# Nanobody substitutions against a bacterial antibiotic biosynthesis monooxygenase

Target, a bacterial antibiotic biosynthesis monooxygenase: MIVKNVVIAEFHVLKEHVETLEEGFRNSFSDTRAYSGCISIDAYLDETASTFIVVQDWESFEHYDAYLNWRIESGLFDFFDRILVGGRKGFRVRKLKKKDV

Starting nanobody, numbered sequentially along its chain, as is the target: QVQLVETGGGLVQAGGSLRLSCAASGSTSSIAITGWFRQAPGKEREFVATILSAFGVAYYADSVKGRFTISRDNGKNMVYLQMHSLKPEDTAIYYCAASRSAKDLGEEGMGYWGQGTQVTVSS

All structures and binding effects here are computed, not measured.

## 1. K103Y

Problem: The starting nanobody is our first reference. Its CDR3 residue K103 rests against target D78, hydrogen-bonds through backbone to target R82, and lies near the like-charged target R88. Does K103Y improve predicted binding?

Solution: No, predicted binding is far worse, and K103 stays. The variant cannot be placed reliably on the target. Any relief from charge repulsion may be outweighed by the difficulty of fitting a rigid ring here.

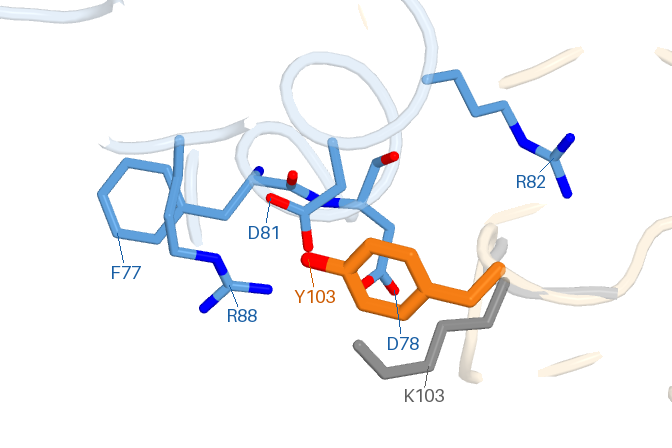
K103Y overlaid on the reference pose near target D78, R82 and R88, with the old side chain gray, the new one orange and target residues blue. In every panel, a dashed line is a polar contact in that particular model; only those that persist from model to model count as bonds in the text.

## 2. F55H and S101R

Problem: In CDR2, F55 nestles among target L21, G24, F25, S28, R71, L76 and F79. In CDR3, S101 grazes target D78. What is your call on F55H with S101R: keep, cut or indifferent?

Solution: Cut; predicted binding worsens sharply, and no dependable complex emerges. Histidine may be too polar for this largely hydrophobic patch, or arginine too bulky, but the pair does not separate their effects.

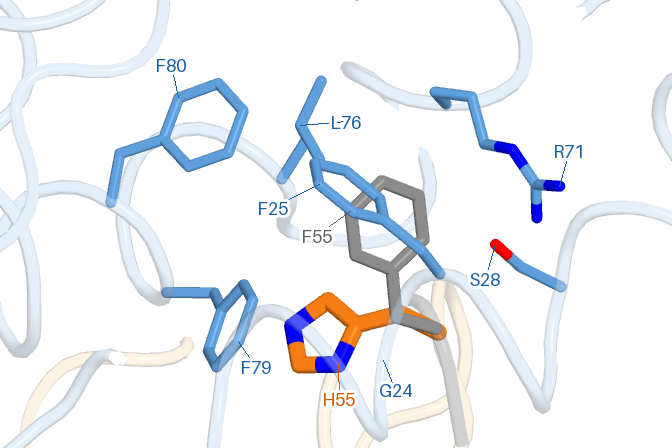
F55H overlaid on the reference pose among target residues including F25, L76 and F79.

## 3. S30A

Problem: CDR1 residue S30 makes only glancing contact with target E73. Does S30A hurt predicted binding?

Solution: No, the prediction is essentially unchanged, and the reference keeps serine. A30 brushes target E73 just as lightly, suggesting that the hydroxyl contributes little.

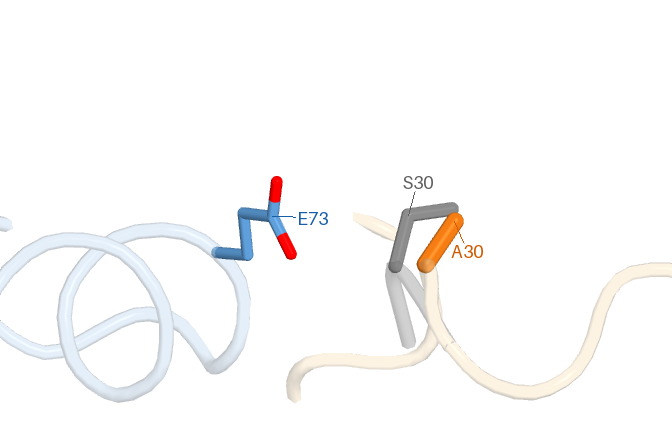
S30A beside target E73.

## 4. V57D

Problem: CDR2 residue V57 leans on target F79. After V57D, is the nanobody expected to bind more or less avidly?

Solution: Far less avidly, the prediction suggests, so V57 stays. The variant has no trustworthy bound arrangement. A carboxylate against an aromatic ring would probably give up water without gaining a polar partner.

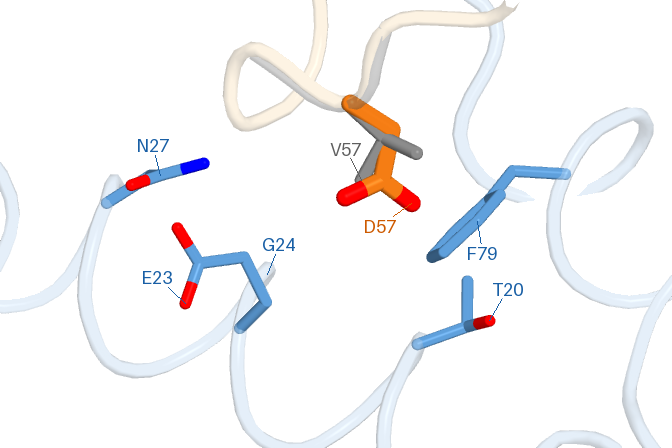
V57D overlaid on the reference pose near target E23, G24 and F79.

## 5. D104E

Problem: CDR3 residue D104 only just reaches target R82. How does predicted binding shift, if at all, with D104E?

Solution: It does not shift appreciably, and the reference stands. The longer acid still only skims target R82, while binder F55 loses contact with target L21. Extra reach apparently buys nothing here.

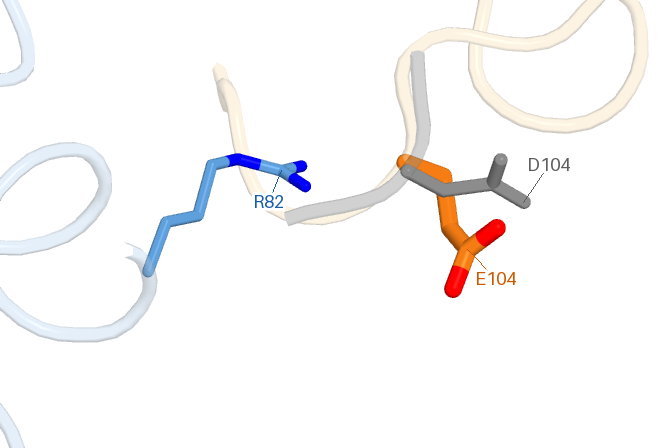
D104E beside target R82.

## 6. S30R and L105D

Problem: Binder S30 brushes target E73, and CDR3 residue L105 lies against target R82. Does S30R with L105D improve predicted binding?

Solution: No, it makes predicted binding worse, and neither substitution is kept. Both offer a charge opposite to their target neighbor's, yet no reliable complex results. Losing leucine's nonpolar contact with the arginine could be the cost, though either substitution may be responsible.

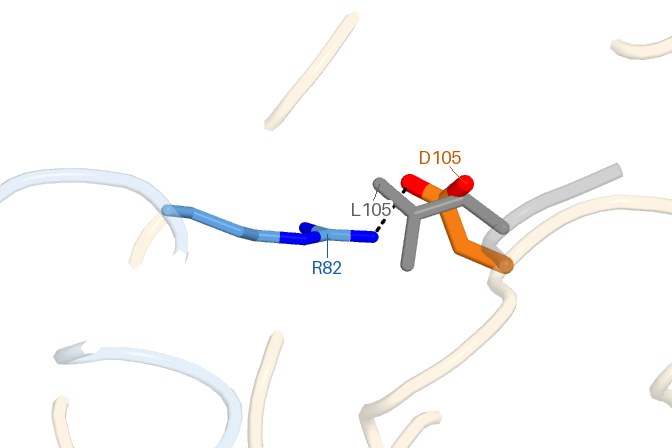
L105D beside target R82.

## 7. G56L

Problem: CDR2 residue G56 makes a backbone hydrogen bond to target N27. Keep, cut or indifferent on G56L?

Solution: Keep; predicted binding improves, and this variant becomes the reference. L56 makes the same hydrogen bond, so the contacts do not explain the gain. One possibility is that replacing flexible glycine steadies the loop.

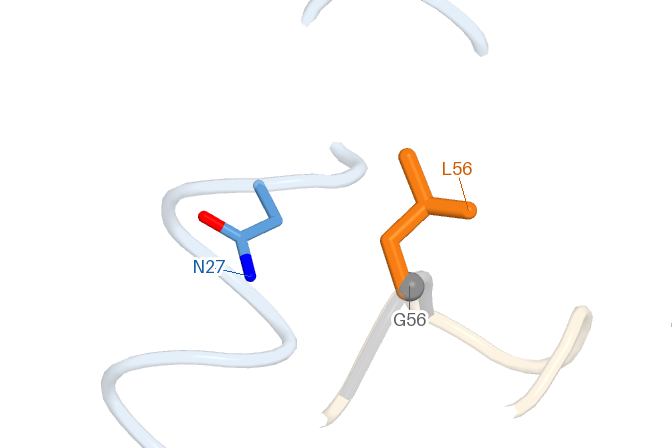
G56L beside target N27.

## 8. F55M

Problem: Binder F55 occupies the patch formed by target L21, G24, F25, L76 and F79, and also meets target S28 and R71. Does F55M hurt predicted binding?

Solution: No, it is predicted to help, and M55 joins L56 in the reference. Methionine retains the nonpolar contacts but no longer presses on target S28 and R71. Its flexible, hydrophobic chain may fit the patch more comfortably than a rigid ring.

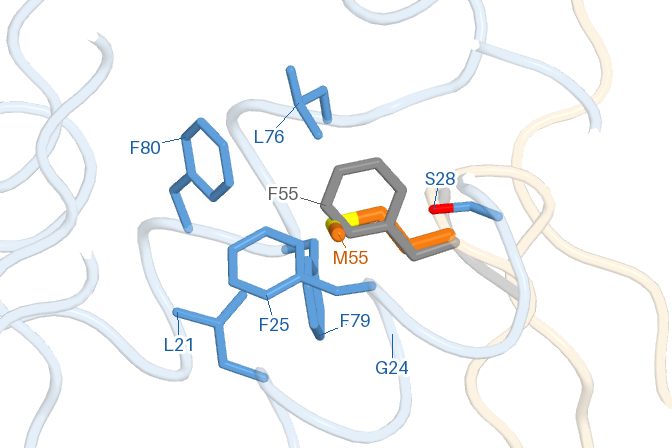
F55M among target residues including L21, F25, L76 and F79.

## 9. A102R

Problem: CDR3 residue A102 sits against target D78 and makes backbone hydrogen bonds to target D78 and R82. After A102R, is modelled binding more or less avid?

Solution: Much less avid in the prediction, so A102 stays. No convincing bound structure is found. Although arginine could in principle pair with target D78, its bulk may displace the closely bonded backbone, and target R82 may repel it.

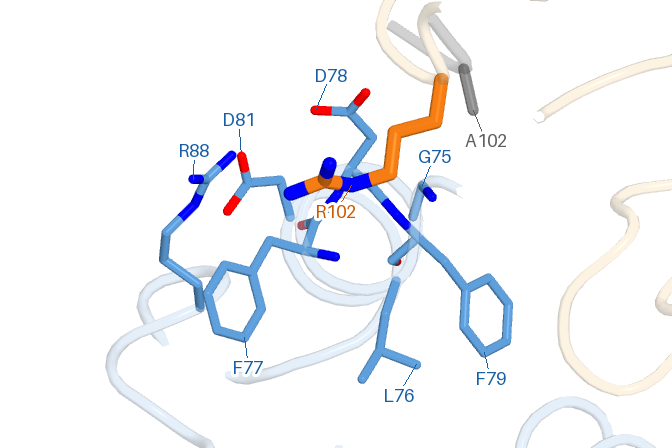
A102R overlaid on the reference pose near target residues including D78, F79 and R88.

## 10. L52M

Problem: CDR2 residue L52 rests on target F79. Can you tell how predicted binding shifts, if at all, with L52M?

Solution: The prediction shifts downward, and the reference is unchanged. M52 still meets target F79, but binder M55 loses contact with target L21. The longer, more flexible chain may alter how the loop seats.

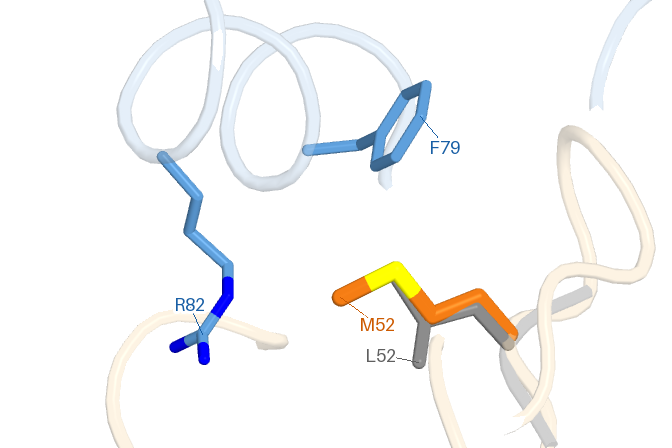
L52M near target F79 and R82.

## 11. V57T

Problem: Binder V57 makes a nonpolar contact with target F79. Does V57T improve predicted binding?

Solution: No, predicted binding is much worse, and valine is retained. The variant's position on the target is uncertain. Threonine has nearly valine's shape, with a hydroxyl replacing a methyl, so together with V57D this suggests that the position tolerates polarity poorly, even without a charge.

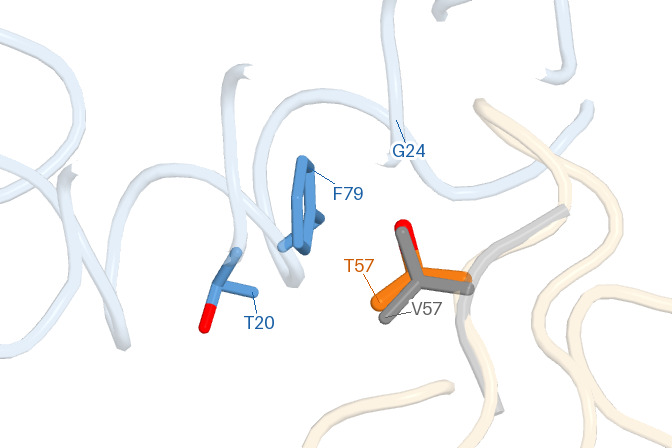
V57T near target T20, G24 and F79.

## 12. S53R

Problem: In the current reference, CDR2 residue S53 lightly brushes target R71 and S74. Is S53R one to keep, one to cut, or indifferent?

Solution: Cut; predicted binding worsens. R53 makes fuller contact with target S74, but more contact need not be favorable. The cost may come from confining a long side chain or bringing positive charge near target R71.

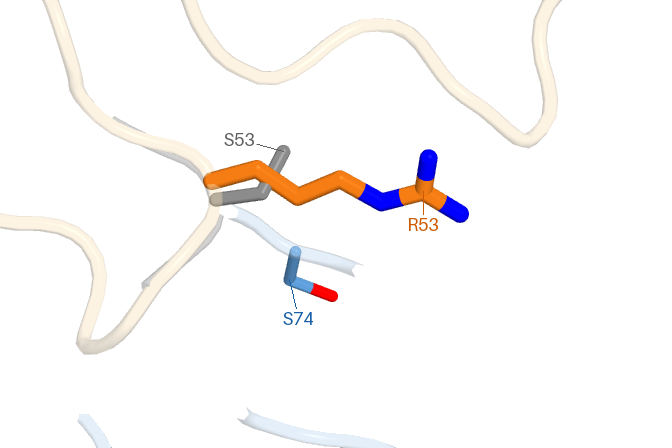
S53R beside target S74.

## 13. M55Q

Problem: Binder M55 is tucked against target L21, G24, F25, L76 and F79. Does M55Q hurt predicted binding?

Solution: Yes, it hurts predicted binding severely, and M55 stays. The complex can no longer be modelled with confidence. Glutamine is about as long as methionine, which points to its polar amide as the mismatch with this greasy surface.

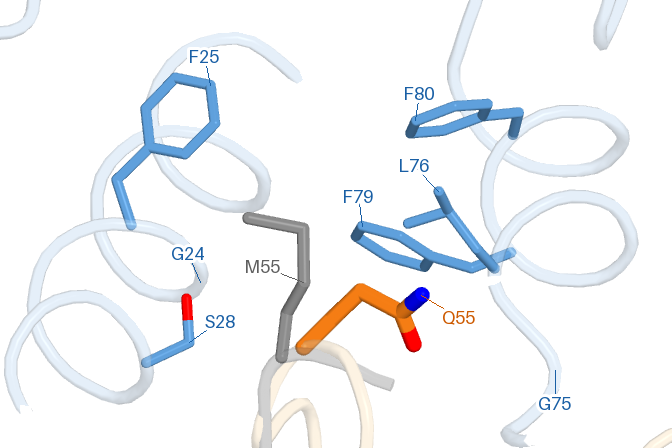
M55Q among target residues including F25, L76 and F79.

## 14. M55A

Problem: Binder M55 spans that same target patch, from L21 and F25 to L76 and F79. After M55A, should we expect more or less avid binding?

Solution: Less avid, by prediction, though the drop is smaller than with glutamine. Methionine remains. A55 reaches only target F79, while binder A54 gains a backbone hydrogen bond to target R71 and close contact with target S74. Leaving the patch underfilled seems to cost less than filling it with a polar group.

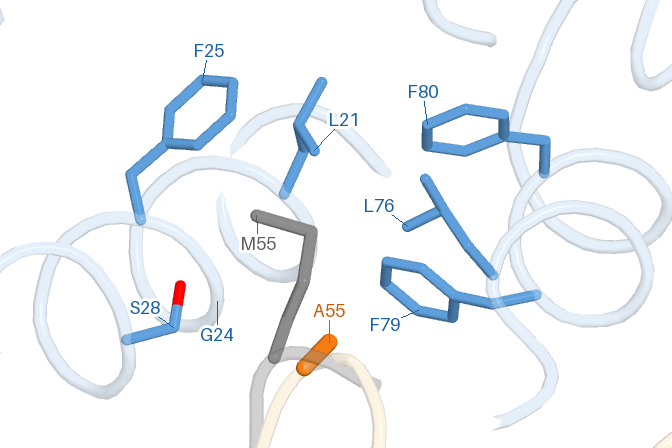
M55A among target residues including L21, F25, L76 and F79.

## 15. L52I

Problem: Binder L52 lies against the ring of target F79. Which way, if any, does predicted binding move with L52I?

Solution: Predicted binding moves upward, and I52 enters the reference alongside M55 and L56. It keeps the contact with target F79. Elsewhere, binder A54 gains a backbone hydrogen bond to target R71 and settles against target S74, and binder S101 now hydrogen-bonds to target D78. Branching closer to the backbone may seat the loops better.

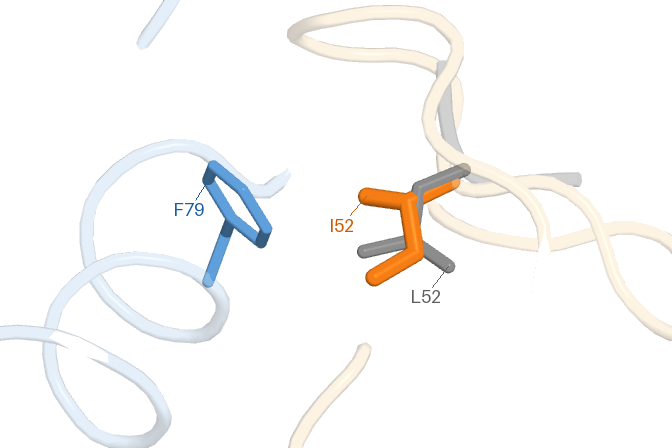
L52I beside target F79.

## 16. S29R and S30G

Problem: In CDR1, S29 grazes target S74 and S30 grazes target E73. Does S29R with S30G improve predicted binding?

Solution: Yes, predicted binding improves, and both substitutions enter the reference. R29 forms a salt bridge with target E73, which G30 still only skims. The charge pair is a plausible source of the gain, and glycine may help the loop present it, but neither substitution is tested alone.

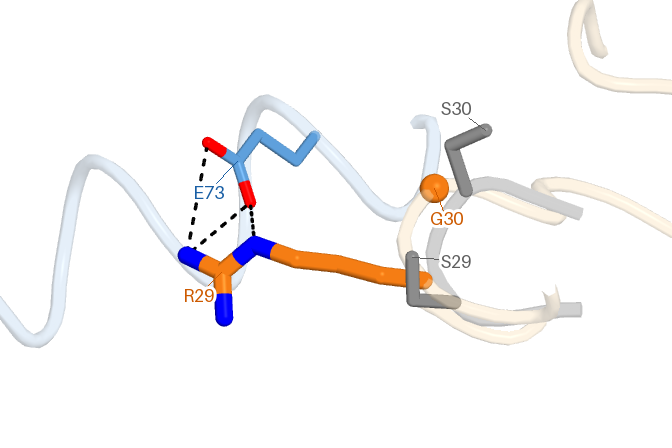
S29R and S30G beside target E73.

## What the target wants

The best design carries S29R, S30G, L52I, F55M and G56L. Its interface is modelled with confidence, and it is predicted to bind far better than the starting nanobody.

Final sequence: QVQLVETGGGLVQAGGSLRLSCAASGSTRGIAITGWFRQAPGKEREFVATIISAMLVAYYADSVKGRFTISRDNGKNMVYLQMHSLKPEDTAIYYCAASRSAKDLGEEGMGYWGQGTQVTVSS

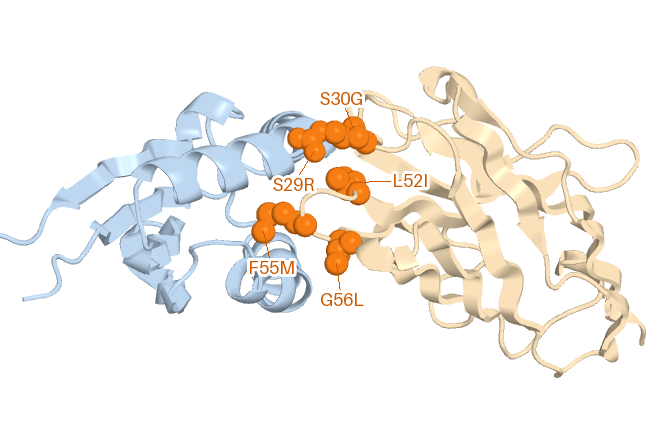
The final complex, with the target pale blue, the nanobody pale orange, and side chains that differ from the start as orange spheres.

The predictions favor a hydrophobic CDR2 laid against the target's helices, especially around target F79. Binder position 55 does best with methionine, which is nonpolar and large enough to reach target L21, G24, F25, L76 and F79. Branched, nonpolar I52 and V57 also rest on target F79. Leucine is favored over glycine at binder position 56, where in the final design it both contacts target N27 and keeps the backbone hydrogen bond.

Polar contacts surround this core. The small binder residue A54 makes backbone hydrogen bonds to target R71 and S74. In CDR3, S101, A102 and K103 supply hydrogen bonds to the target's D78 and R82 region, with binder L105 lying against that arginine. In CDR1, R29 together with G30 is favored, with a salt bridge to target E73.

The predictions most strongly disfavor polar side chains at binder positions 55 and 57, arginine at 102 and tyrosine at 103. Alanine at 55, methionine at 52 and arginine at 53 carry smaller but clear penalties. A nearby opposite charge on the target is not enough to justify a charged substitution: the favored design preserves the hydrophobic core and its backbone hydrogen bonds, and adds its new charge at the edge.